Engineer: This site on a heavy-metal-binding protein from Pedobacter mixes greasy side chains with charged ones. How does a 75-residue minibinder cover the first kind without stranding the second?

The target is: MKKLLTLAAGTLLFLSSCATRVNYIGRTYNPTTDVELFFNTNDVPKKFEVIGKIQGENYGFRNFERLQTKIVEEAKKHGADAIIISGMGDQFLGSEKKTTTETKGTTTTSTTTRADATVPTITADFIKYK

The starting binder is: VLLFLDQLIKTKPDFKEELTDAKEMIEKYRENGGNEESKEEIIEKAKEIAKKMSDAPNPQIGEKVLQIIKAFIND

Computed backbone of the complex, before any changes:
Amino acid sequence: MKKLLTLAAGTLLFLSSCATRVNYIGRTYNPTTDVELFFNTNDVPKKFEVIGKIQGENYGFRNFERLQTKIVEEAKKHGADAIIISGMGDQFLGSEKKTTTETKGTTTTSTTTRADATVPTITADFIKYK
Amino acid sequence: VLLFLDQLIKTKPDFKEELTDAKEMIEKYRENGGNEESKEEIIEKAKEIAKKMSDAPNPQIGEKVLQIIKAFIND
Repeated sequence: MKKLLTLAAGTLLFLSSCATRVNYIGRTYNPTTDVELFFNTNDVPKKFEVIGKIQGENYGFRNFERLQTKIVEEAKKHGADAIIISGMGDQFLGSEKKTTTETKGTTTTSTTTRADATVPTITADFIKYK
Repeated sequence: VLLFLDQLIKTKPDFKEELTDAKEMIEKYRENGGNEESKEEIIEKAKEIAKKMSDAPNPQIGEKVLQIIKAFIND
């Protein structure tokens, strides 16, 4: 019981701390160990074929460093020879304007906050050399 | 780990010195806990690199360099 509860708590913490999410659409080949990374298609020195596209997002605490590492790991897992980074930035998810009015005895307090929901994002193409 | 910046240094050897300087500035900024004055210096360095790259065959890469450097100092 305690070990099972500890495993559940540990798994839940992993899910919360694993706020880096990727969505890959494409083909999967035998995993690769070395993946080259480019920031412009013109920098790729060989003929290539795009095998898939990935979008990565980092929720919670901003961690662009983890997001970049996750993208490279996914490229290796799916057998890409290289990655072309097509987009980087913050994805806007929405705005919320919240006004809280609270009365305590004869005192009324009104607080208005605005929160923009943004997440660091990376979009990229996975490629294989021909 | 400044992976994207390391890859820029590897793939853009003509700008290796400038990009390495920027990398070292970011590493020092992170080690010292960060402050707005150091952050401003790093942003100005990144703008200088981007300007120099705008005269190269791939002028759009300079904007990506600026975005990458800003991303690392905002972590």

Analyst: All structures and outcomes here are computed, not measured. The binder sets its first and fourth helices against target Leu37, Phe39, Phe64, Ile85 and Met88, with Asp43, Arg62 and Glu65 nearby.

Engineer: The first mutant changes binder valine 1 to proline, isoleucine 68 to methionine and alanine 71 to leucine. Val1 makes backbone hydrogen bonds to target Glu65 and Gln68, Ile68 touches target Phe39 and Met88, and Ala71 touches target Phe64. Should I expect binding to stay intact or change?

Analyst: Predicted binding changes for the better, making this the running best. Pro1 loses those bonds, but Met68 adds target Phe64, and Leu71 adds target Met88, Gly89 and Pro120. Longer side chains probably cover the greasy surface better, though no mutation is isolated.

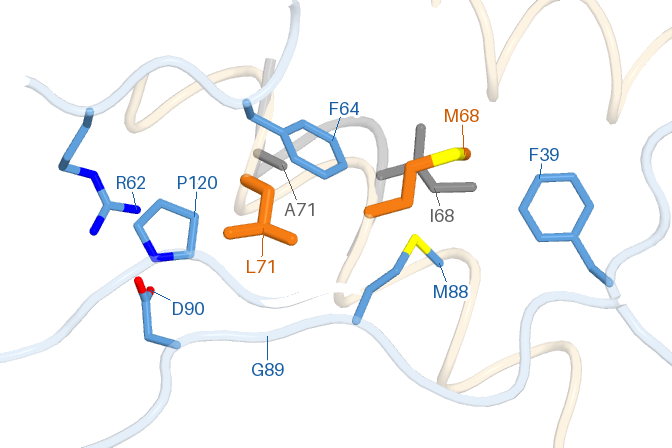
Alanine 71 to leucine and isoleucine 68 to methionine near target Phe39, Phe64, Met88 and Pro120, with old side chains gray, new ones orange and target residues blue. Dashes in these pictures mark polar contacts in a single prediction; only those that persist from model to model count as bonds in the text.

Engineer: Leu8 touches target Phe39, and Glu48 has no lasting contact. Do leucine 8 to methionine and glutamate 48 to glutamine destabilize the association?

Analyst: No, computed stability is about the same, so neither is kept. Met8 offers Phe39 similar nonpolar surface, and Gln48 stays off the interface.

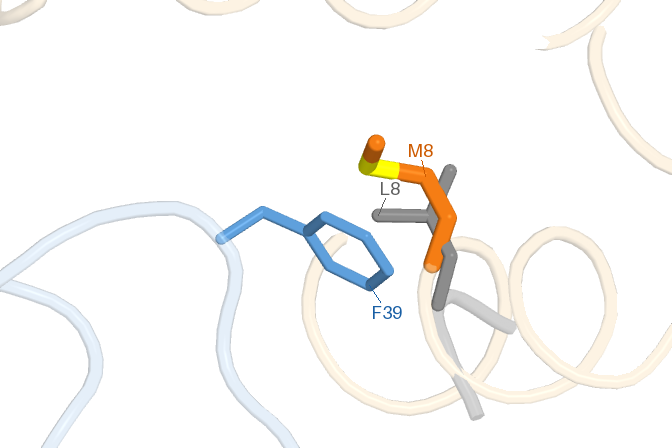
Leucine 8 to methionine beside target Phe39.

Engineer: Take phenylalanine 4 to histidine, lysine 64 to alanine and methionine 68 to threonine. Phe4 nestles among target Leu37, Phe39, Gln68, Ile85, Met88 and Ile122. Lys64 hydrogen-bonds to the backbone of target Phe39 and Ile85, and Met68 touches target Phe39, Phe64 and Met88. Do we lose affinity?

Analyst: Yes, predicted affinity falls sharply, and no reliable complex emerges. Smaller or more polar residues probably strip the hydrophobic core, but the blame cannot be divided.

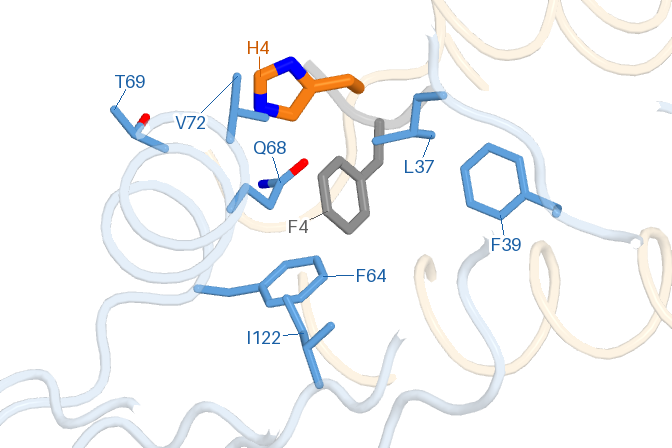
Phenylalanine 4 to histidine, overlaid on the earlier pose near target Leu37, Phe39 and Ile122.

Engineer: Pro1 only grazes target Glu65 and Gln68, while Met68 has those hydrophobic partners. Are proline 1 to histidine and methionine 68 to isoleucine affinity-enhancing or affinity-reducing?

Analyst: They are expected to be reducing, and are dropped. His1 makes a backbone hydrogen bond to Glu65, but Ile68 misses target Phe64. Methionine's reach may matter, though histidine could also be responsible.

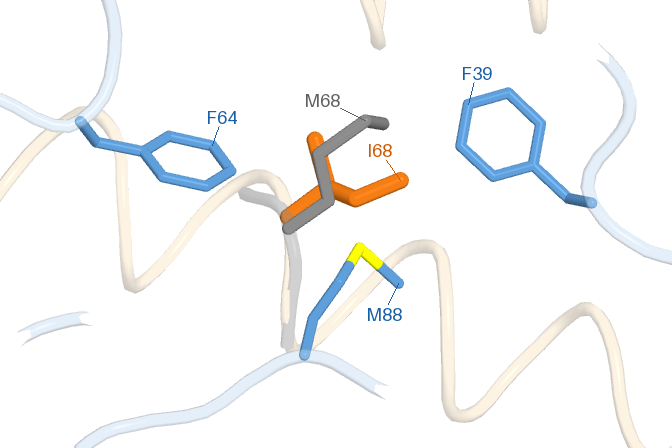
Methionine 68 to isoleucine near target Phe39, Phe64 and Met88.

Engineer: Gln7 touches target Leu37, and Lys64 bonds to the target backbone. Would glutamine 7 to threonine with lysine 64 to leucine loosen the hold?

Analyst: No, the modelled hold is about unchanged, and the running best stands. Thr7 adds target Phe39, while Leu64 lies against target Ser86, Gly87 and Met88. New packing may offset the lost hydrogen bonds.

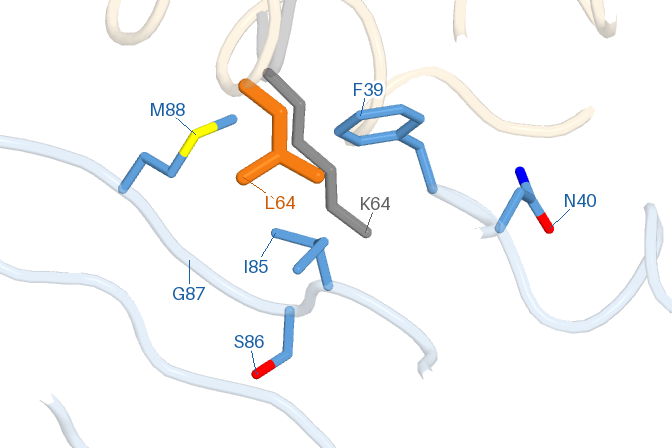
Lysine 64 to leucine near target Phe39 and Ile85 through Met88.

Engineer: With Gln7 resting on target Leu37, does glutamine 7 to tyrosine alone leave binding intact?

Analyst: Predicted binding changes greatly for the worse, with no trustworthy placement of the binder, so Gln7 stays. The bulky ring may not fit where glutamine and threonine do.

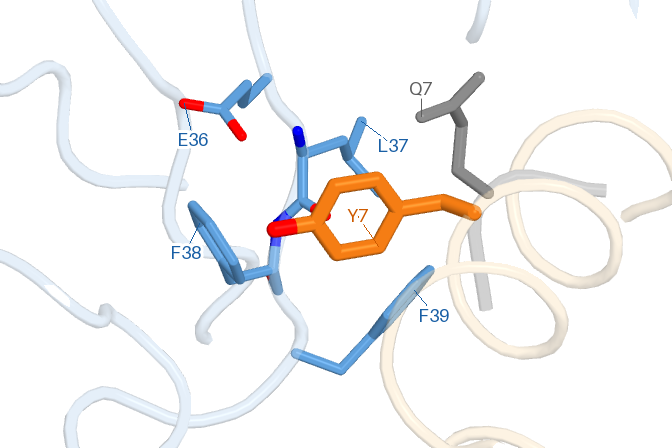
Glutamine 7 to tyrosine, overlaid on the earlier pose near target Leu37, Phe38 and Phe39.

Engineer: Lys12 forms a salt bridge with target Asp43, and Lys64 has its bonds to the target backbone. Do lysine 12 to tyrosine and lysine 64 to leucine make the association less stable?

Analyst: No, it is predicted to become more stable, and both enter the running best. Tyr12 hydrogen-bonds to Asp43 and leans against it, while Leu64 meets target Phe39, Ile85 and Met88. Leu64 brought no gain alongside Thr7, which hints at Tyr12, but leucine also sits differently here.

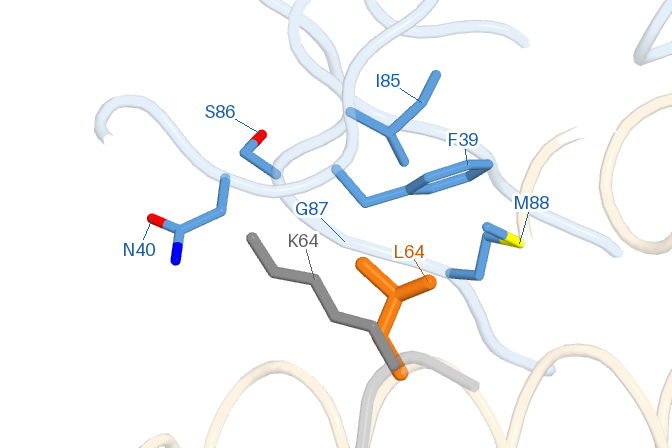
Lysine 64 to leucine near target Phe39, Ile85 and Met88.

Engineer: Leu64 has those contacts, and Asn74 makes a backbone hydrogen bond to target Arg62. Do leucine 64 to isoleucine and asparagine 74 to glutamate cost affinity?

Analyst: Yes, computed affinity falls steeply, and both are discarded. Ile64 retains only target Phe39, and Glu74 hardly reaches Arg62. Branching nearer the backbone may keep isoleucine from Ile85 and Met88, though either mutation could be at fault.

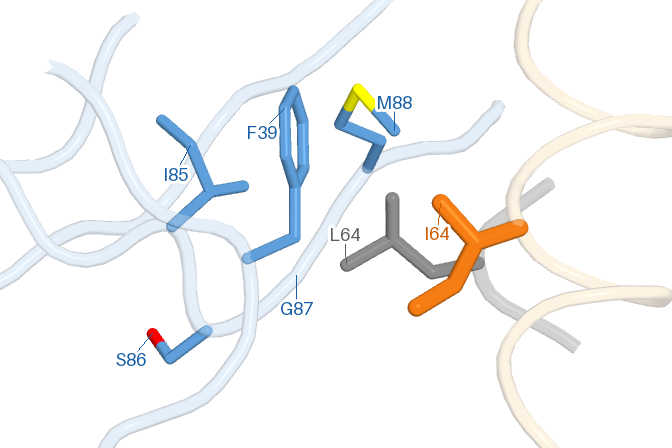
Leucine 64 to isoleucine near target Phe39, Ile85 and Met88.

Engineer: Pro1 and Leu2 only brush target Glu65 and Gln68. Should proline 1 to asparagine with leucine 2 to histidine enhance or reduce affinity?

Analyst: The pair is expected to enhance it, and joins the running best. Asn1 makes a backbone hydrogen bond to Glu65, while His2 just skims target Gln68. Polar residues may suit this edge, but His1 made that bond in a weaker mutant, so the bond alone is no explanation.

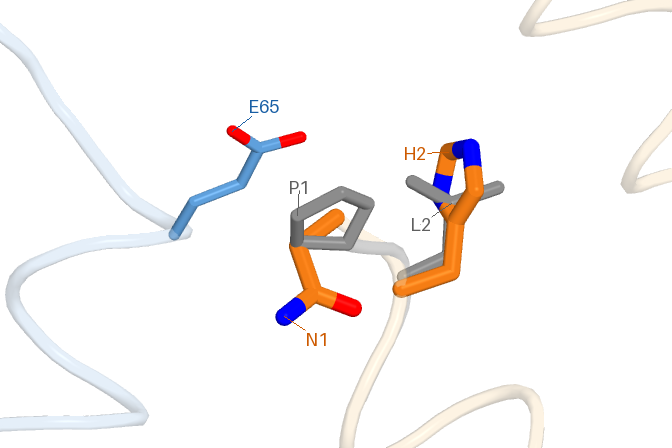
Proline 1 to asparagine and leucine 2 to histidine near target Glu65.

Engineer: Ile61 touches target Phe39 and Asn40. Would you expect isoleucine 61 to valine to loosen the hold?

Analyst: No, it tightens the predicted hold, and Val61 enters the running best. It keeps only Asn40, which now hydrogen-bonds to binder Asn58. The smaller side chain may let those polar groups meet.

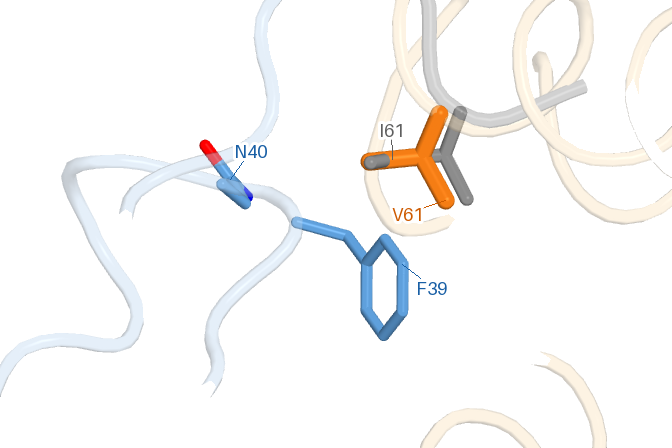
Isoleucine 61 to valine near target Phe39 and Asn40.

Engineer: Leu8 still touches target Phe39. Does leucine 8 to methionine by itself change binding?

Analyst: It leaves modelled binding intact, and is not adopted. Met8 makes the same contact, so either flexible nonpolar side chain seems adequate.

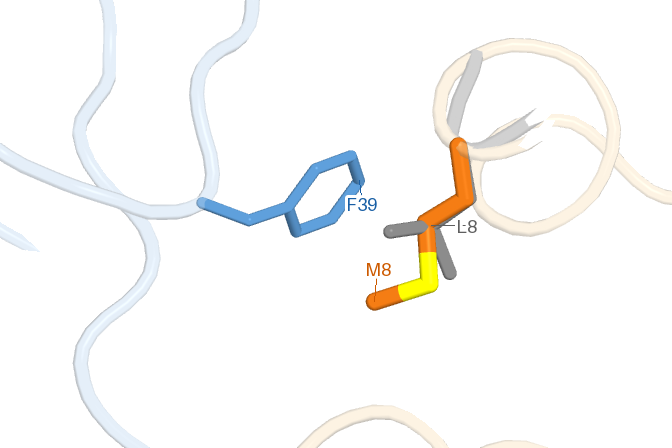
Leucine 8 to methionine beside target Phe39.

Engineer: Glu31, in the binder's second helix, has no persistent target contact. Does glutamate 31 to aspartate destabilize the association?

Analyst: No, predicted stability is about the same, and Glu31 stays. Asp31 keeps the charge and also lies away from the target.

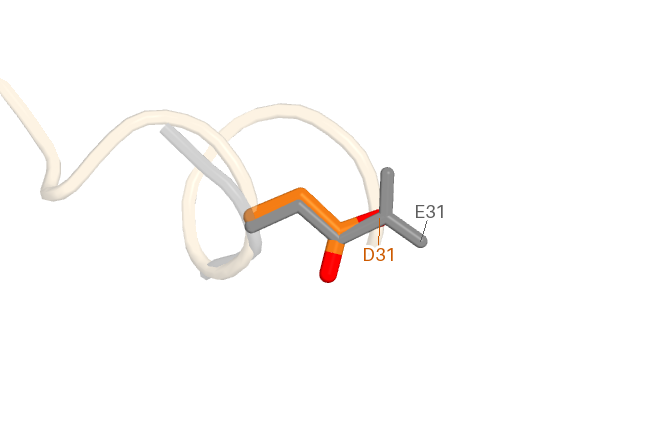
Glutamate 31 to aspartate, with no target residue close enough to draw.

Engineer: Gln7 now touches target Leu37 and Phe39, and Leu8 touches Phe39. If we make glutamine 7 to threonine and leucine 8 to methionine, do we lose affinity?

Analyst: No, predicted affinity is kept, as is the running best. Both replacements reach the same partners, probably explaining the tie.

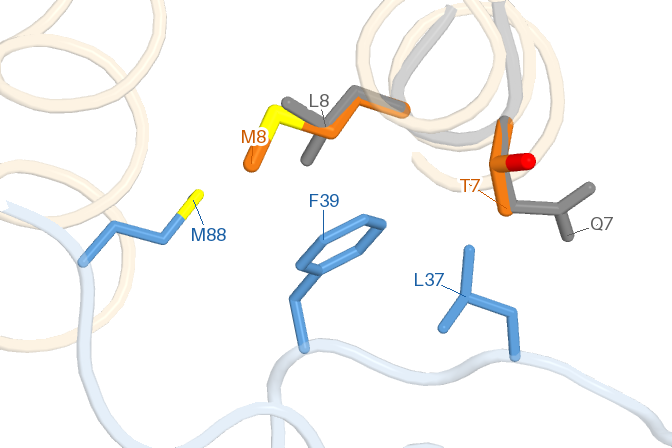
Glutamine 7 to threonine and leucine 8 to methionine near target Leu37 and Phe39.

Engineer: Leu64 currently contacts target Phe39, Ile85, Gly87 and Met88. Is leucine 64 to serine enhancing or reducing?

Analyst: It is expected to reduce affinity severely, so leucine stays. Ser64 touches only Phe39. This lone mutation isolates the position's importance: a small polar side chain probably leaves the hydrophobic patch unfilled.

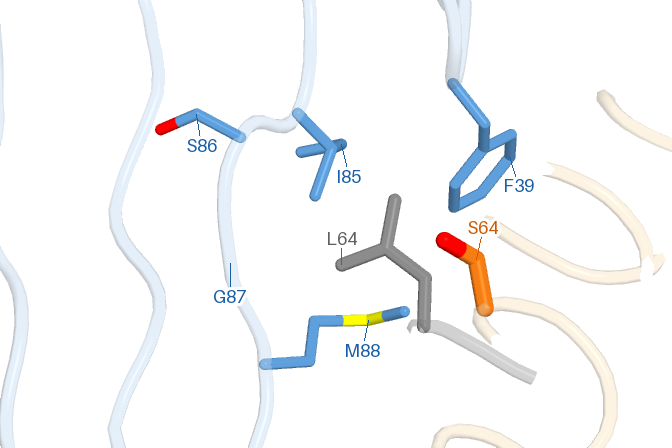
Leucine 64 to serine near target Phe39, Ile85, Gly87 and Met88.

Engineer: Asn1 bonds through its backbone to target Glu65, and Asp75 hydrogen-bonds to the backbone of target Asn63 and Phe64. Would asparagine 1 to proline with aspartate 75 to asparagine loosen the hold?

Analyst: Yes, the computed hold loosens, and neither is kept. Both ends lose those bonds, with Asn75 touching target Pro120 instead. Proline lacks a backbone amide hydrogen, and asparagine accepts hydrogen bonds less strongly than aspartate, so either could contribute.

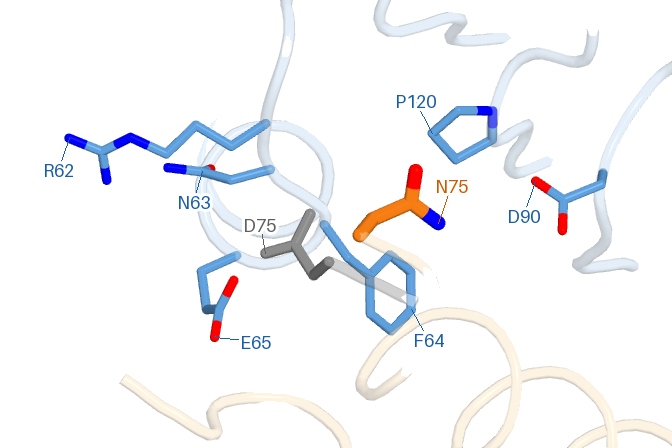
Aspartate 75 to asparagine near target Asn63, Phe64 and Pro120.

Engineer: Leu8 rests on target Phe39, and Asn74 bonds to target Arg62. Do leucine 8 to tyrosine and asparagine 74 to aspartate leave binding intact?

Analyst: They change predicted binding for the worse, and are dropped. Tyr8 keeps Phe39, but Asp74 loses the bond and sits near target Asp90. Charge repulsion is plausible, although tyrosine is not cleared.

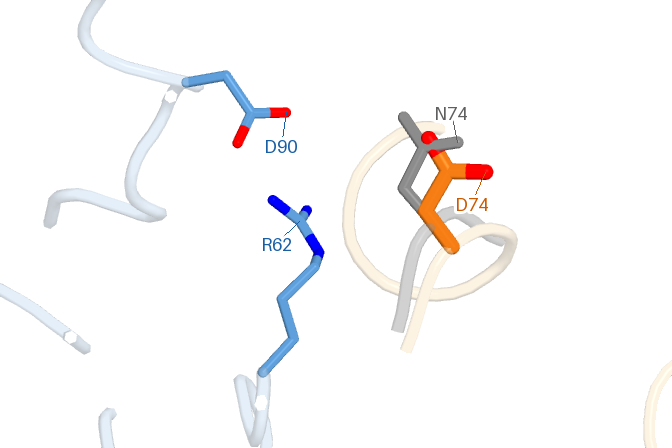
Asparagine 74 to aspartate near target Arg62 and Asp90.

Engineer: Phe4 sits in its hydrophobic pocket, with a backbone hydrogen bond to target Gln68, and Asn58 bonds to target Asn40. Do phenylalanine 4 to tryptophan and asparagine 58 to isoleucine destabilize the association?

Analyst: No, modelled stability is about the same, so the running best stands. Trp4 keeps the pocket contacts without the backbone bond, and Ile58 scarcely meets Asn40. Either those bonds matter little or the larger ring compensates.

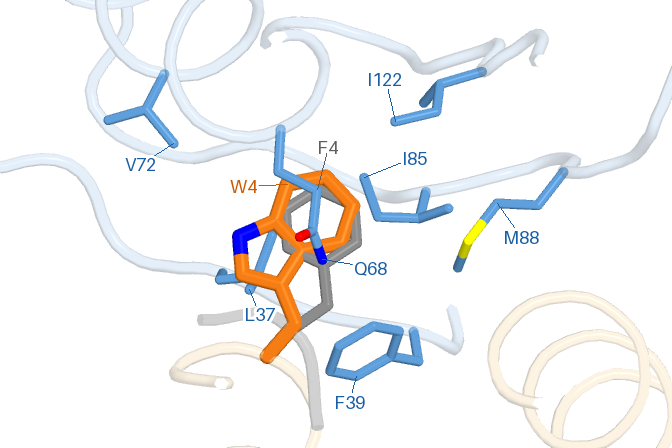
Phenylalanine 4 to tryptophan among target Leu37, Phe39, Ile85, Met88 and Ile122.

Engineer: Which design comes out best overall?

Analyst: The Val61 mutant, which also carries Asn1, His2, Tyr12, Leu64, Met68 and Leu71. It is predicted to bind far better than the start, with a confidently modelled interface.

Its sequence is: NHLFLDQLIKTYPDFKEELTDAKEMIEKYRENGGNEESKEEIIEKAKEIAKKMSDAPNPQVGELVLQMIKLFIND

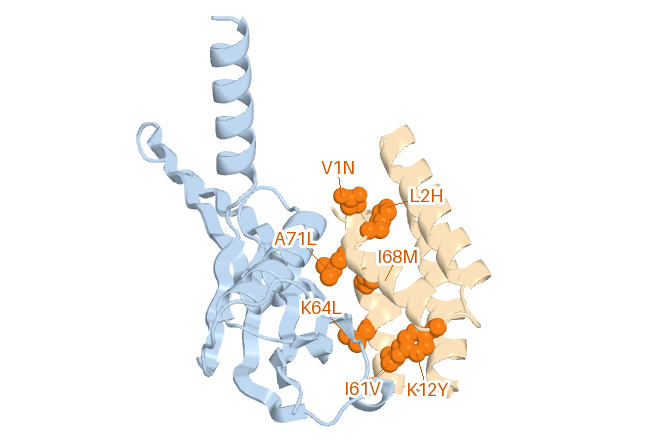
The final complex, with the target pale blue, the binder pale orange and side chains that differ from the start as orange spheres.

Engineer: What does this target want from a binder?

Analyst: The predictions favor a well-filled hydrophobic center. That means a large aromatic at binder position 4, leucine at 64 against target Phe39, Ile85 and Met88, and long nonpolar residues at 68 and 71 over target Phe64 and Met88. Position 61 favors valine over isoleucine, position 7 accepts glutamine or threonine, and position 8 accepts leucine or methionine.

Around the rim they favor hydrogen bonding, with binder Asn1, Tyr12, Asn74 and Asp75 meeting target Glu65, Asp43, Arg62 and the Asn63–Phe64 backbone, respectively, though that evidence comes from combined mutations. They argue most clearly against tyrosine at 7 and serine at 64, and less certainly against isoleucine at 64, acids at 74 and smaller, more polar residues at 4 and 68.